The target is an Hsp20/alpha crystallin family protein from Acidimicrobiia.

Target sequence: MSTSNEDVTRATAATEAEMAPQPVPINVYEASEALVVVAPLPAVTAADVQVEVHAGPPATLRFWAHVRSSGNRQYLVHEWEYGGYERQFELPDGFGGAVEATLNNGQLVVRVLRGEPVDATVTPS

Starting nanobody, numbered sequentially along the chain: QVQLVESGGGLVQAGDSLRLSCAASGRTLSPYALGWFRQAPGKERERVASIYTITGDTDYADSVKGRFTISRDNAKRTLYLQMNTLKPEDTAVYYCAAVITYYLTYWGQGTQVTVSS

Folding the sequences together gives this model.
């Protein structure tokens, strides 16, 4: 068995994956004055999260979070990663004039208000 | 589109210090993380050091802990790697990287570091 490129290739890919945030699922719906985006962000506080509207074009909503993960567990079942979370979503026409966010019990709720898109950055309350 | 350009590499003696720089130009979303990687001849690219932009947390490969320090200057859009007590085993092409999302990472073209005994 070579201690060669095959072993290093495996290690490099794992290292790069550990640095990248994981995409999280979202639910999106329209309310009367806002587009509402809901996402699970387990184990983070509001200070760990950033929410941005980018005016575009196209206008987009982006949020991401990072929480320090220092432990290595020997998992029997391992279906998700503790650490970095992210998602990006293209806004429908008519939304992006302002953005508000709350984080409660691991649920991020983002309200993207109607209006011409403007660049904005907020931290959840 | 962003471009990353590394500089500061060269030929040095074992025990010397060297400081690498990575300058960013162009437009991009705020990076989730920034890092330094290296690739020695015949080997795969490995992570050397990383910094997470929201928290400022850093992480290092075991082989460089205590010798290398990652830092950044946001005003200059520049990432640094201070490399002290260099060893021949540190000889590699060093790359900087900006991780934007799970699917998007920008890489520099690399700078050569050669450490002679």
């Amino acid at each position: 068995m070579s201690t060669s490129n095959e072993d290093v290739t495996r290690a490099t890919a794992a290292t790069e994956a550990e640095m990248a945030p994981q995409p999280v699922p979202i639910n999106v719906y329209e309310a009367s004055e806002a587009l509402v985006v809901v996402a699970p962000l387990p184990a983070v506080t509001a200070a760990d999260v950033q929410v941005e509207v980018h005016a575009g074009p196209p206008a987009t909503l982006r949020f991401w979070a990072h929480v320090r993960s220092s432990g290595n567990r020997q998992y029997l079942v391992h279906e998700w990663e503790y650490g970095g979370y992210e998602r990006q979503f293209e806004l429908p026409d008519g939304f992006g004039g302002a953005v508000e966010a709350t984080l409660n019990n691991g649920q991020l709720v983002v309200r993207v208000l109607r209006g011409e898109p403007v660049d904005a950055t907020v931290t959840p309350s | 589109q962003v471009q990353l350009v590394e500089s500061g590499g060269g030929l040095v003696q074992a025990g010397d210090s060297l400081r690498l720089s990575c300058a960013a130009s162009g437009r991009t979303l705020s990076p989730y993380a920034l890092g330094w990687f290296r690739q020695a001849p015949g080997k795969e690219r490995e992570r050397v050091a990383s910094i997470y932009t929201i928290t400022g947390d850093t992480d290092y490969a075991d082989s460089v802990k205590g010798r290398f320090t990652i830092s950044r200057d946001n005003a200059k859009r520049t990432l640094y790697l201070q490399m002290n007590t260099l060893k021949p085993e540190d000889t590699a092409v060093y790359y900087c990287a900006a991780v934007i999302t799970y699917y998007l990472t920008y890489w520099g073209q690399g700078t050569q570091v050669t450490v002679s005994s």

All structures and binding effects described here are computed predictions, not measurements.

## Step 1: Leucine at position 32

Y32L, in CDR1, is predicted to impair binding. The binder's Tyr32 lies against target Pro21, Trp64, His66 and Gly84, and hydrogen-bonds to His66. Leucine has neither ring nor hydroxyl, which may explain why the variant cannot be placed reliably.

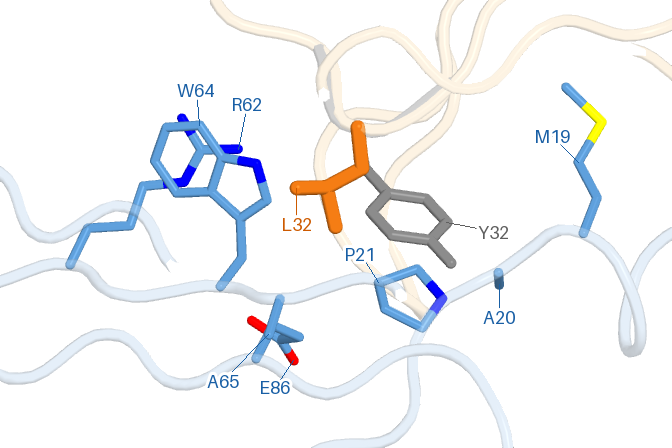
Y32L laid onto the parent's pose near target Pro21 and Trp64, with the old side chain gray, the new one orange and target residues blue. These views use one predicted model apiece and draw its polar contacts as dashes; the text goes by what most predictions agree on, which may be fewer bonds.

## Step 2: Arginine at position 32

Y32R is also predicted to impair binding, and its pose is uncertain. Arginine can donate hydrogen bonds, but a flexible, charged chain probably substitutes poorly for a flat ring beside the target's Pro21 and Trp64. Tyr32 stays.

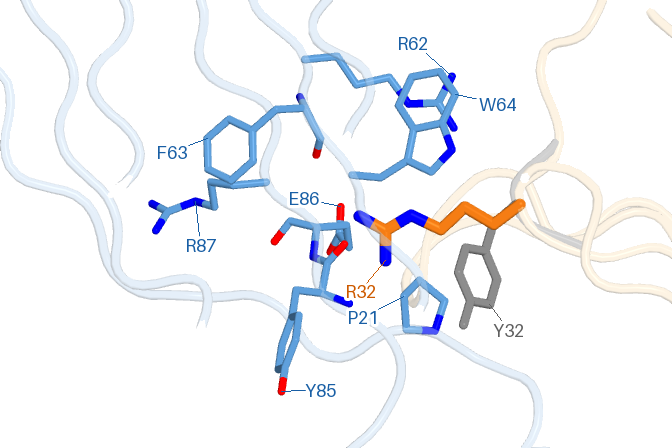
Y32R laid onto the parent's pose near target Pro21, Arg62, Trp64 and Glu86.

## Step 3: Positions 52 and 54

The CDR2 pair Y52H/I54Y is predicted to impair binding. In the parent sequence, Tyr52 contacts target Met19 and His66, while Ile54 rests on target Asp48, Gln50 and Trp64. A smaller, more polar ring at 52 or a rigid, bulky one at 54 could disturb this packing, but no dependable pose emerges and the effects cannot be separated.

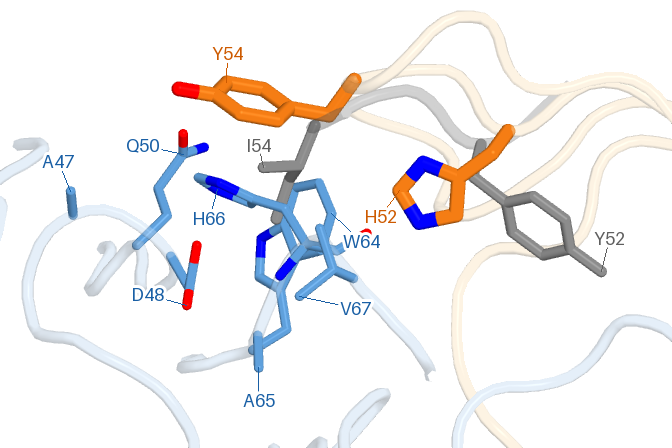
Y52H/I54Y near target Asp48, Gln50, Trp64 and His66.

## Step 4: Position 100

I100G, in CDR3, impairs predicted binding. The binder's Ile100 hydrogen-bonds through its backbone to target Arg62. Glycine could in principle keep that bond, so the variant's ill-defined pose may reflect a loop made too flexible.

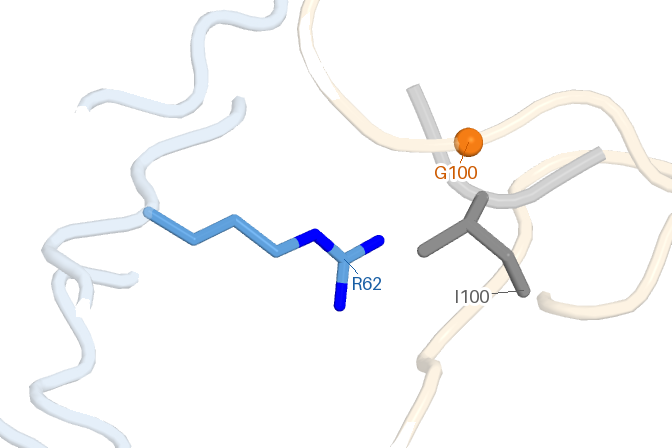
I100G beside target Arg62.

## Step 5: Position 52

Y52A is predicted to impair binding, leaving no reliable model of the complex. A methyl group is unlikely to span target Met19 and His66 as the tyrosine does, which suggests that the ring matters.

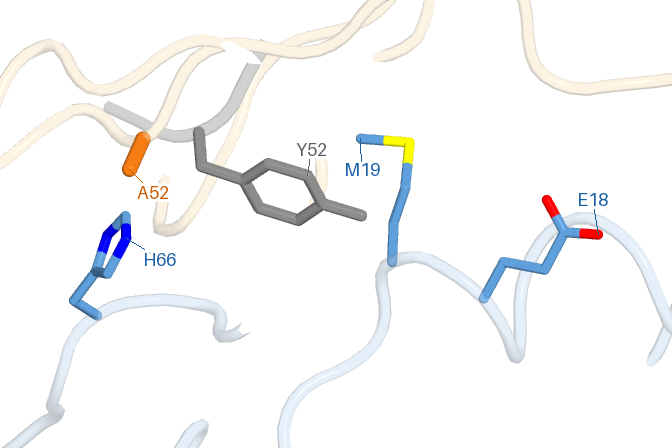
Y52A near target Glu18, Met19 and His66.

## Step 6: Position 101

T101S, in CDR3, is predicted to improve binding. Threonine only grazes target Pro21, Glu86 and Gln88, whereas serine settles against Glu86, although the binder's Tyr102 loses its contact with Pro21. Removing the methyl group may let this small polar residue sit closer to the target strand. The variant becomes the parent sequence.

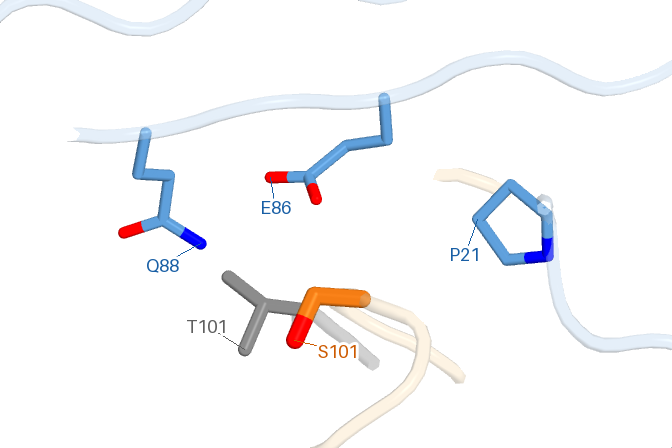
T101S near target Pro21, Glu86 and Gln88.

## Step 7: Position 31

With P31L, in CDR1, binding is predicted to be impaired and the pose becomes uncertain. The binder's Pro31 makes only marginal contact with target Arg62 and Trp64, so lost contacts explain little. Proline's rigidity may instead help to position the neighbouring Ser30 and Tyr32.

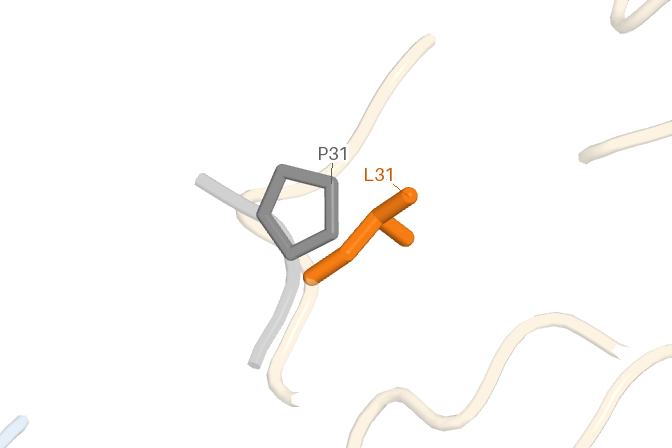
P31L, with no target residue close enough to be drawn.

## Step 8: Position 57

D57S, in CDR2, is predicted to leave binding essentially unchanged. Asp57 forms a salt bridge with target Arg68 in the starting model, but in the current parent it merely brushes His66 and Arg68. Serine brushes His66 alone. The charge appears to contribute little in this background, and Asp57 is retained.

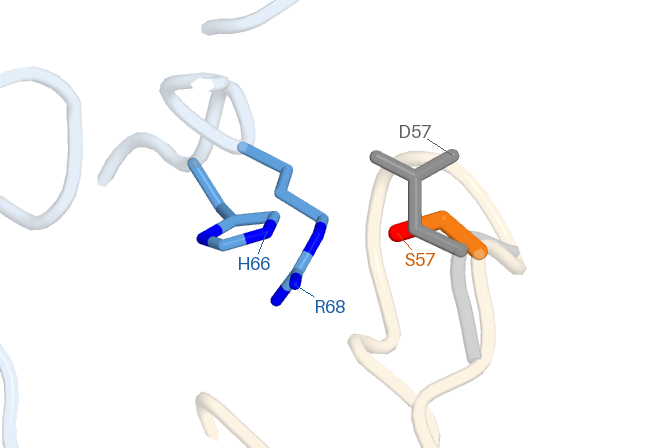
D57S near target His66 and Arg68.

## Step 9: Tyrosine at position 33

A33Y, in CDR1, is predicted to impair binding severely. The binder's Ala33 lightly touches target Met19, and the variant has no trustworthy pose. There is probably no room for a large ring where several binder side chains already surround that methionine.

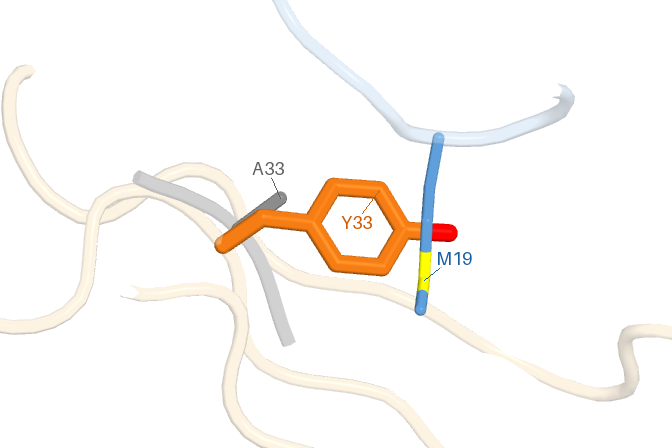
A33Y beside target Met19.

## Step 10: Position 54

Predicted binding improves with I54M, in CDR2. Isoleucine contacts target Asp48, Val49, Gln50 and Trp64; methionine gives up Val49 in this model but reaches Ala65 and His66. Its longer, unbranched chain plausibly follows the surface of these strands more closely. Met54 joins Ser101 in the parent sequence.

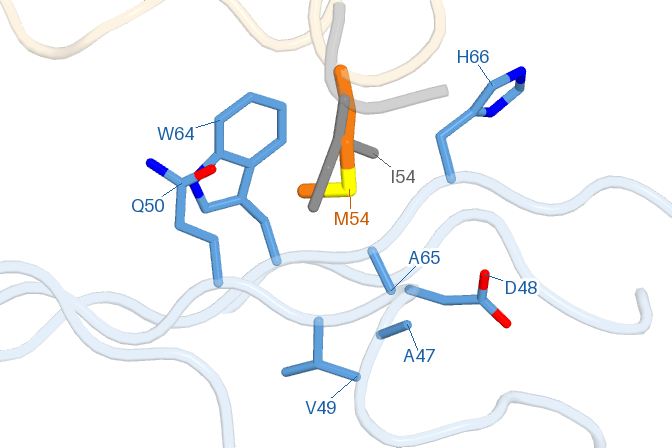
I54M near target Asp48, Gln50, Trp64, Ala65 and His66.

## Step 11: Proline at position 33

A33P is predicted to impair binding sharply. In this parent, Ala33 sits against target Met19, while the variant's placement is unresolved. Proline removes a backbone NH and restricts the chain next to the binder's Tyr32. Together with step 9, this suggests a need for a small residue with an ordinary backbone.

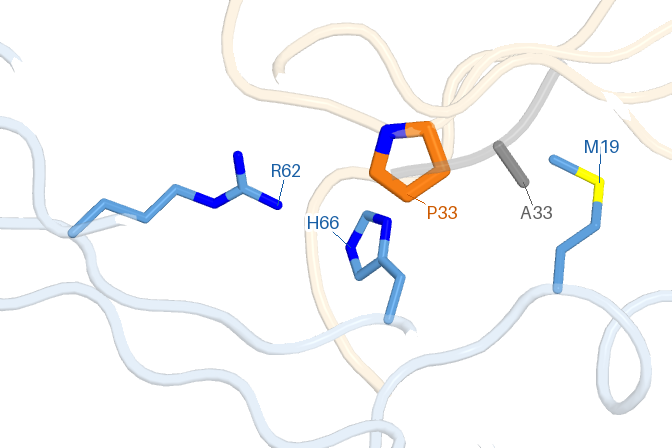
A33P near target Met19, Arg62 and His66.

## Step 12: Positions 52 and 55

Y52F/T55H, in CDR2, is predicted to improve binding. Tyr52 contacts only target His66 in the parent, whereas phenylalanine touches Met19 as well. Thr55 simply rests on His66, but histidine hydrogen-bonds to target Asp48 and to the His66 backbone. Elsewhere, binder Tyr32 gains contact with Met19, Thr58 gains a backbone hydrogen bond to target Arg68, and Leu29 loses target Gln88.

A nonpolar ring suits methionine, and an imidazole suits nearby hydrogen-bond partners, so either substitution could be responsible. Both are carried forward.

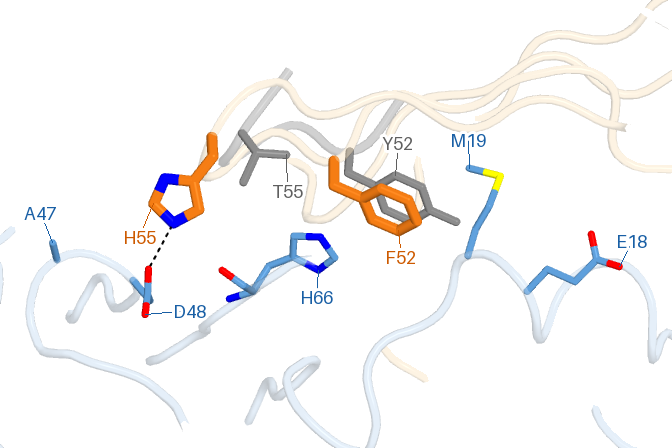
Y52F/T55H near target Met19, Asp48 and His66.

## Step 13: Positions 50 and 99

S50V/V99F, spanning CDR2 and CDR3, is predicted to impair binding greatly. Valine at 50 keeps serine's contact with target Met19. Phenylalanine at 99 also keeps Met19, but trades target Ala20 for Glu16. The binder's Tyr32 loses its packing against His66 and Gly84 and its hydrogen bond to His66.

New contacts, a hydrogen bond from binder Ser30 to target Glu52 and packing of binder Phe52 on target Arg68, evidently do not compensate. Added bulk around Met19 may shift the interface, though neither substitution is tested alone.

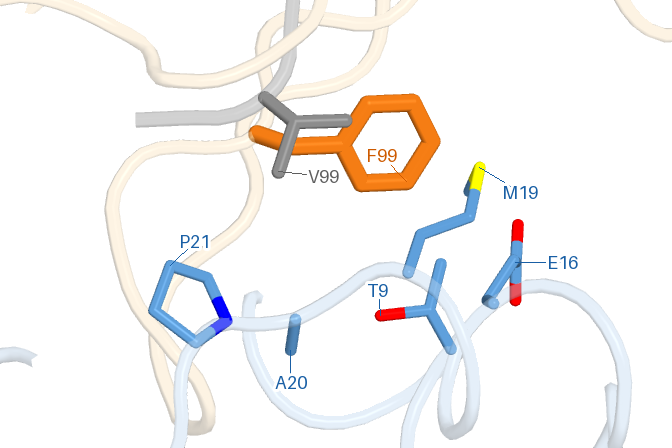
V99F near target Glu16, Met19 and Ala20.

## Step 14: Positions 50 and 102

S50T/Y102K, also in CDR2 and CDR3, impairs predicted binding. Threonine still contacts target Met19 and lysine still contacts target Pro23, but the binder's framework Arg47 loses Met19. The extra methyl may crowd that site, or lysine may cover proline less well than an aromatic ring does; the contacts do not decide between them.

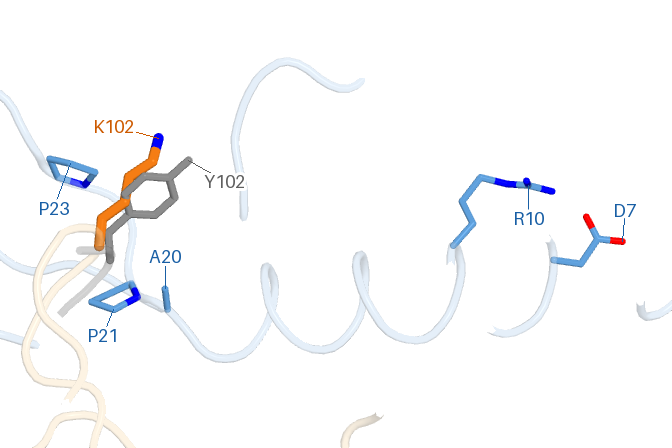
Y102K near target Pro21 and Pro23.

## Step 15: Positions 54 and 100

For M54I/I100V, the prediction is a large impairment of binding. Isoleucine touches the same target residues as methionine does in this parent, and valine keeps the backbone hydrogen bond to target Arg62. Binder Ser30 even gains a hydrogen bond to target Glu52 and contact with Trp64, while Tyr102 gains a backbone hydrogen bond to target Glu86.

These contacts do not account for the outcome. Reversing step 10 plausibly contributes, but so may shortening residue 100.

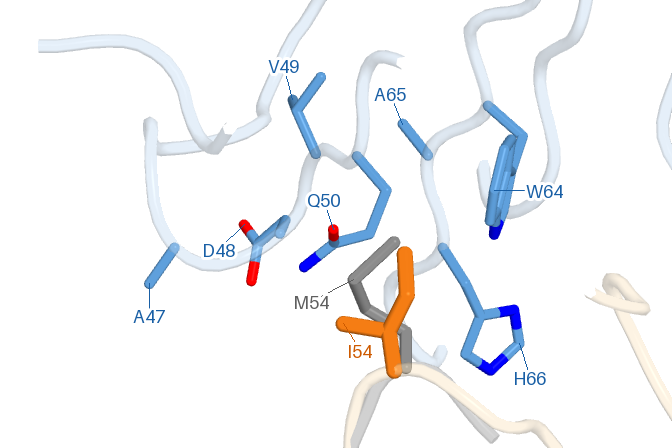
M54I near target Asp48, Val49, Gln50, Trp64 and Ala65.

## The resulting design

The best design is that of step 12, carrying Y52F/I54M/T55H/T101S. It is predicted to bind far better than the starting nanobody, with moderate confidence in the modelled interface.

Final sequence: QVQLVESGGGLVQAGDSLRLSCAASGRTLSPYALGWFRQAPGKERERVASIFTMHGDTDYADSVKGRFTISRDNAKRTLYLQMNTLKPEDTAVYYCAAVISYYLTYWGQGTQVTVSS

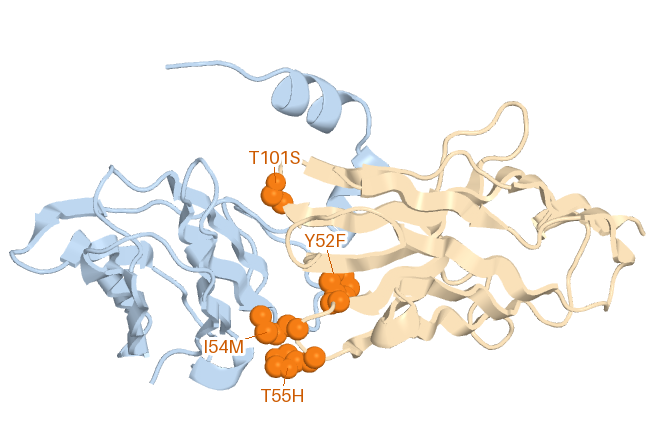
The final complex, with the target pale blue, the binder pale orange and side chains that differ from the start as orange spheres.

The predictions favor a binder that encloses target Met19 while covering the strand bearing Arg62, Trp64 and His66. Binder Tyr32 links the two regions and seems to need its hydrogen-bonding aromatic ring. Around Met19, the favored arrangement combines rings at binder positions 37 and 52 with compact Ala33, Ser50 and Val99.

Near target Asp48 and Trp64, the models prefer flexible, hydrophobic methionine at binder position 54, with hydrogen-bonding histidine at 55, assessed only alongside Phe52. A small serine at 101 suits target Glu86. Binder Ser30 and Ile100 make backbone hydrogen bonds to Arg62, Tyr102 and Tyr103 cover target Pro23, and framework Arg45 and Arg47 pair with target Glu16 and Glu18, although most of these contacts are not tested individually.

The predictions argue against adding bulk around target Met19, removing the rings at binder positions 32 or 52, and making substitutions likely to disturb the loop backbone at 31, 33 or 100.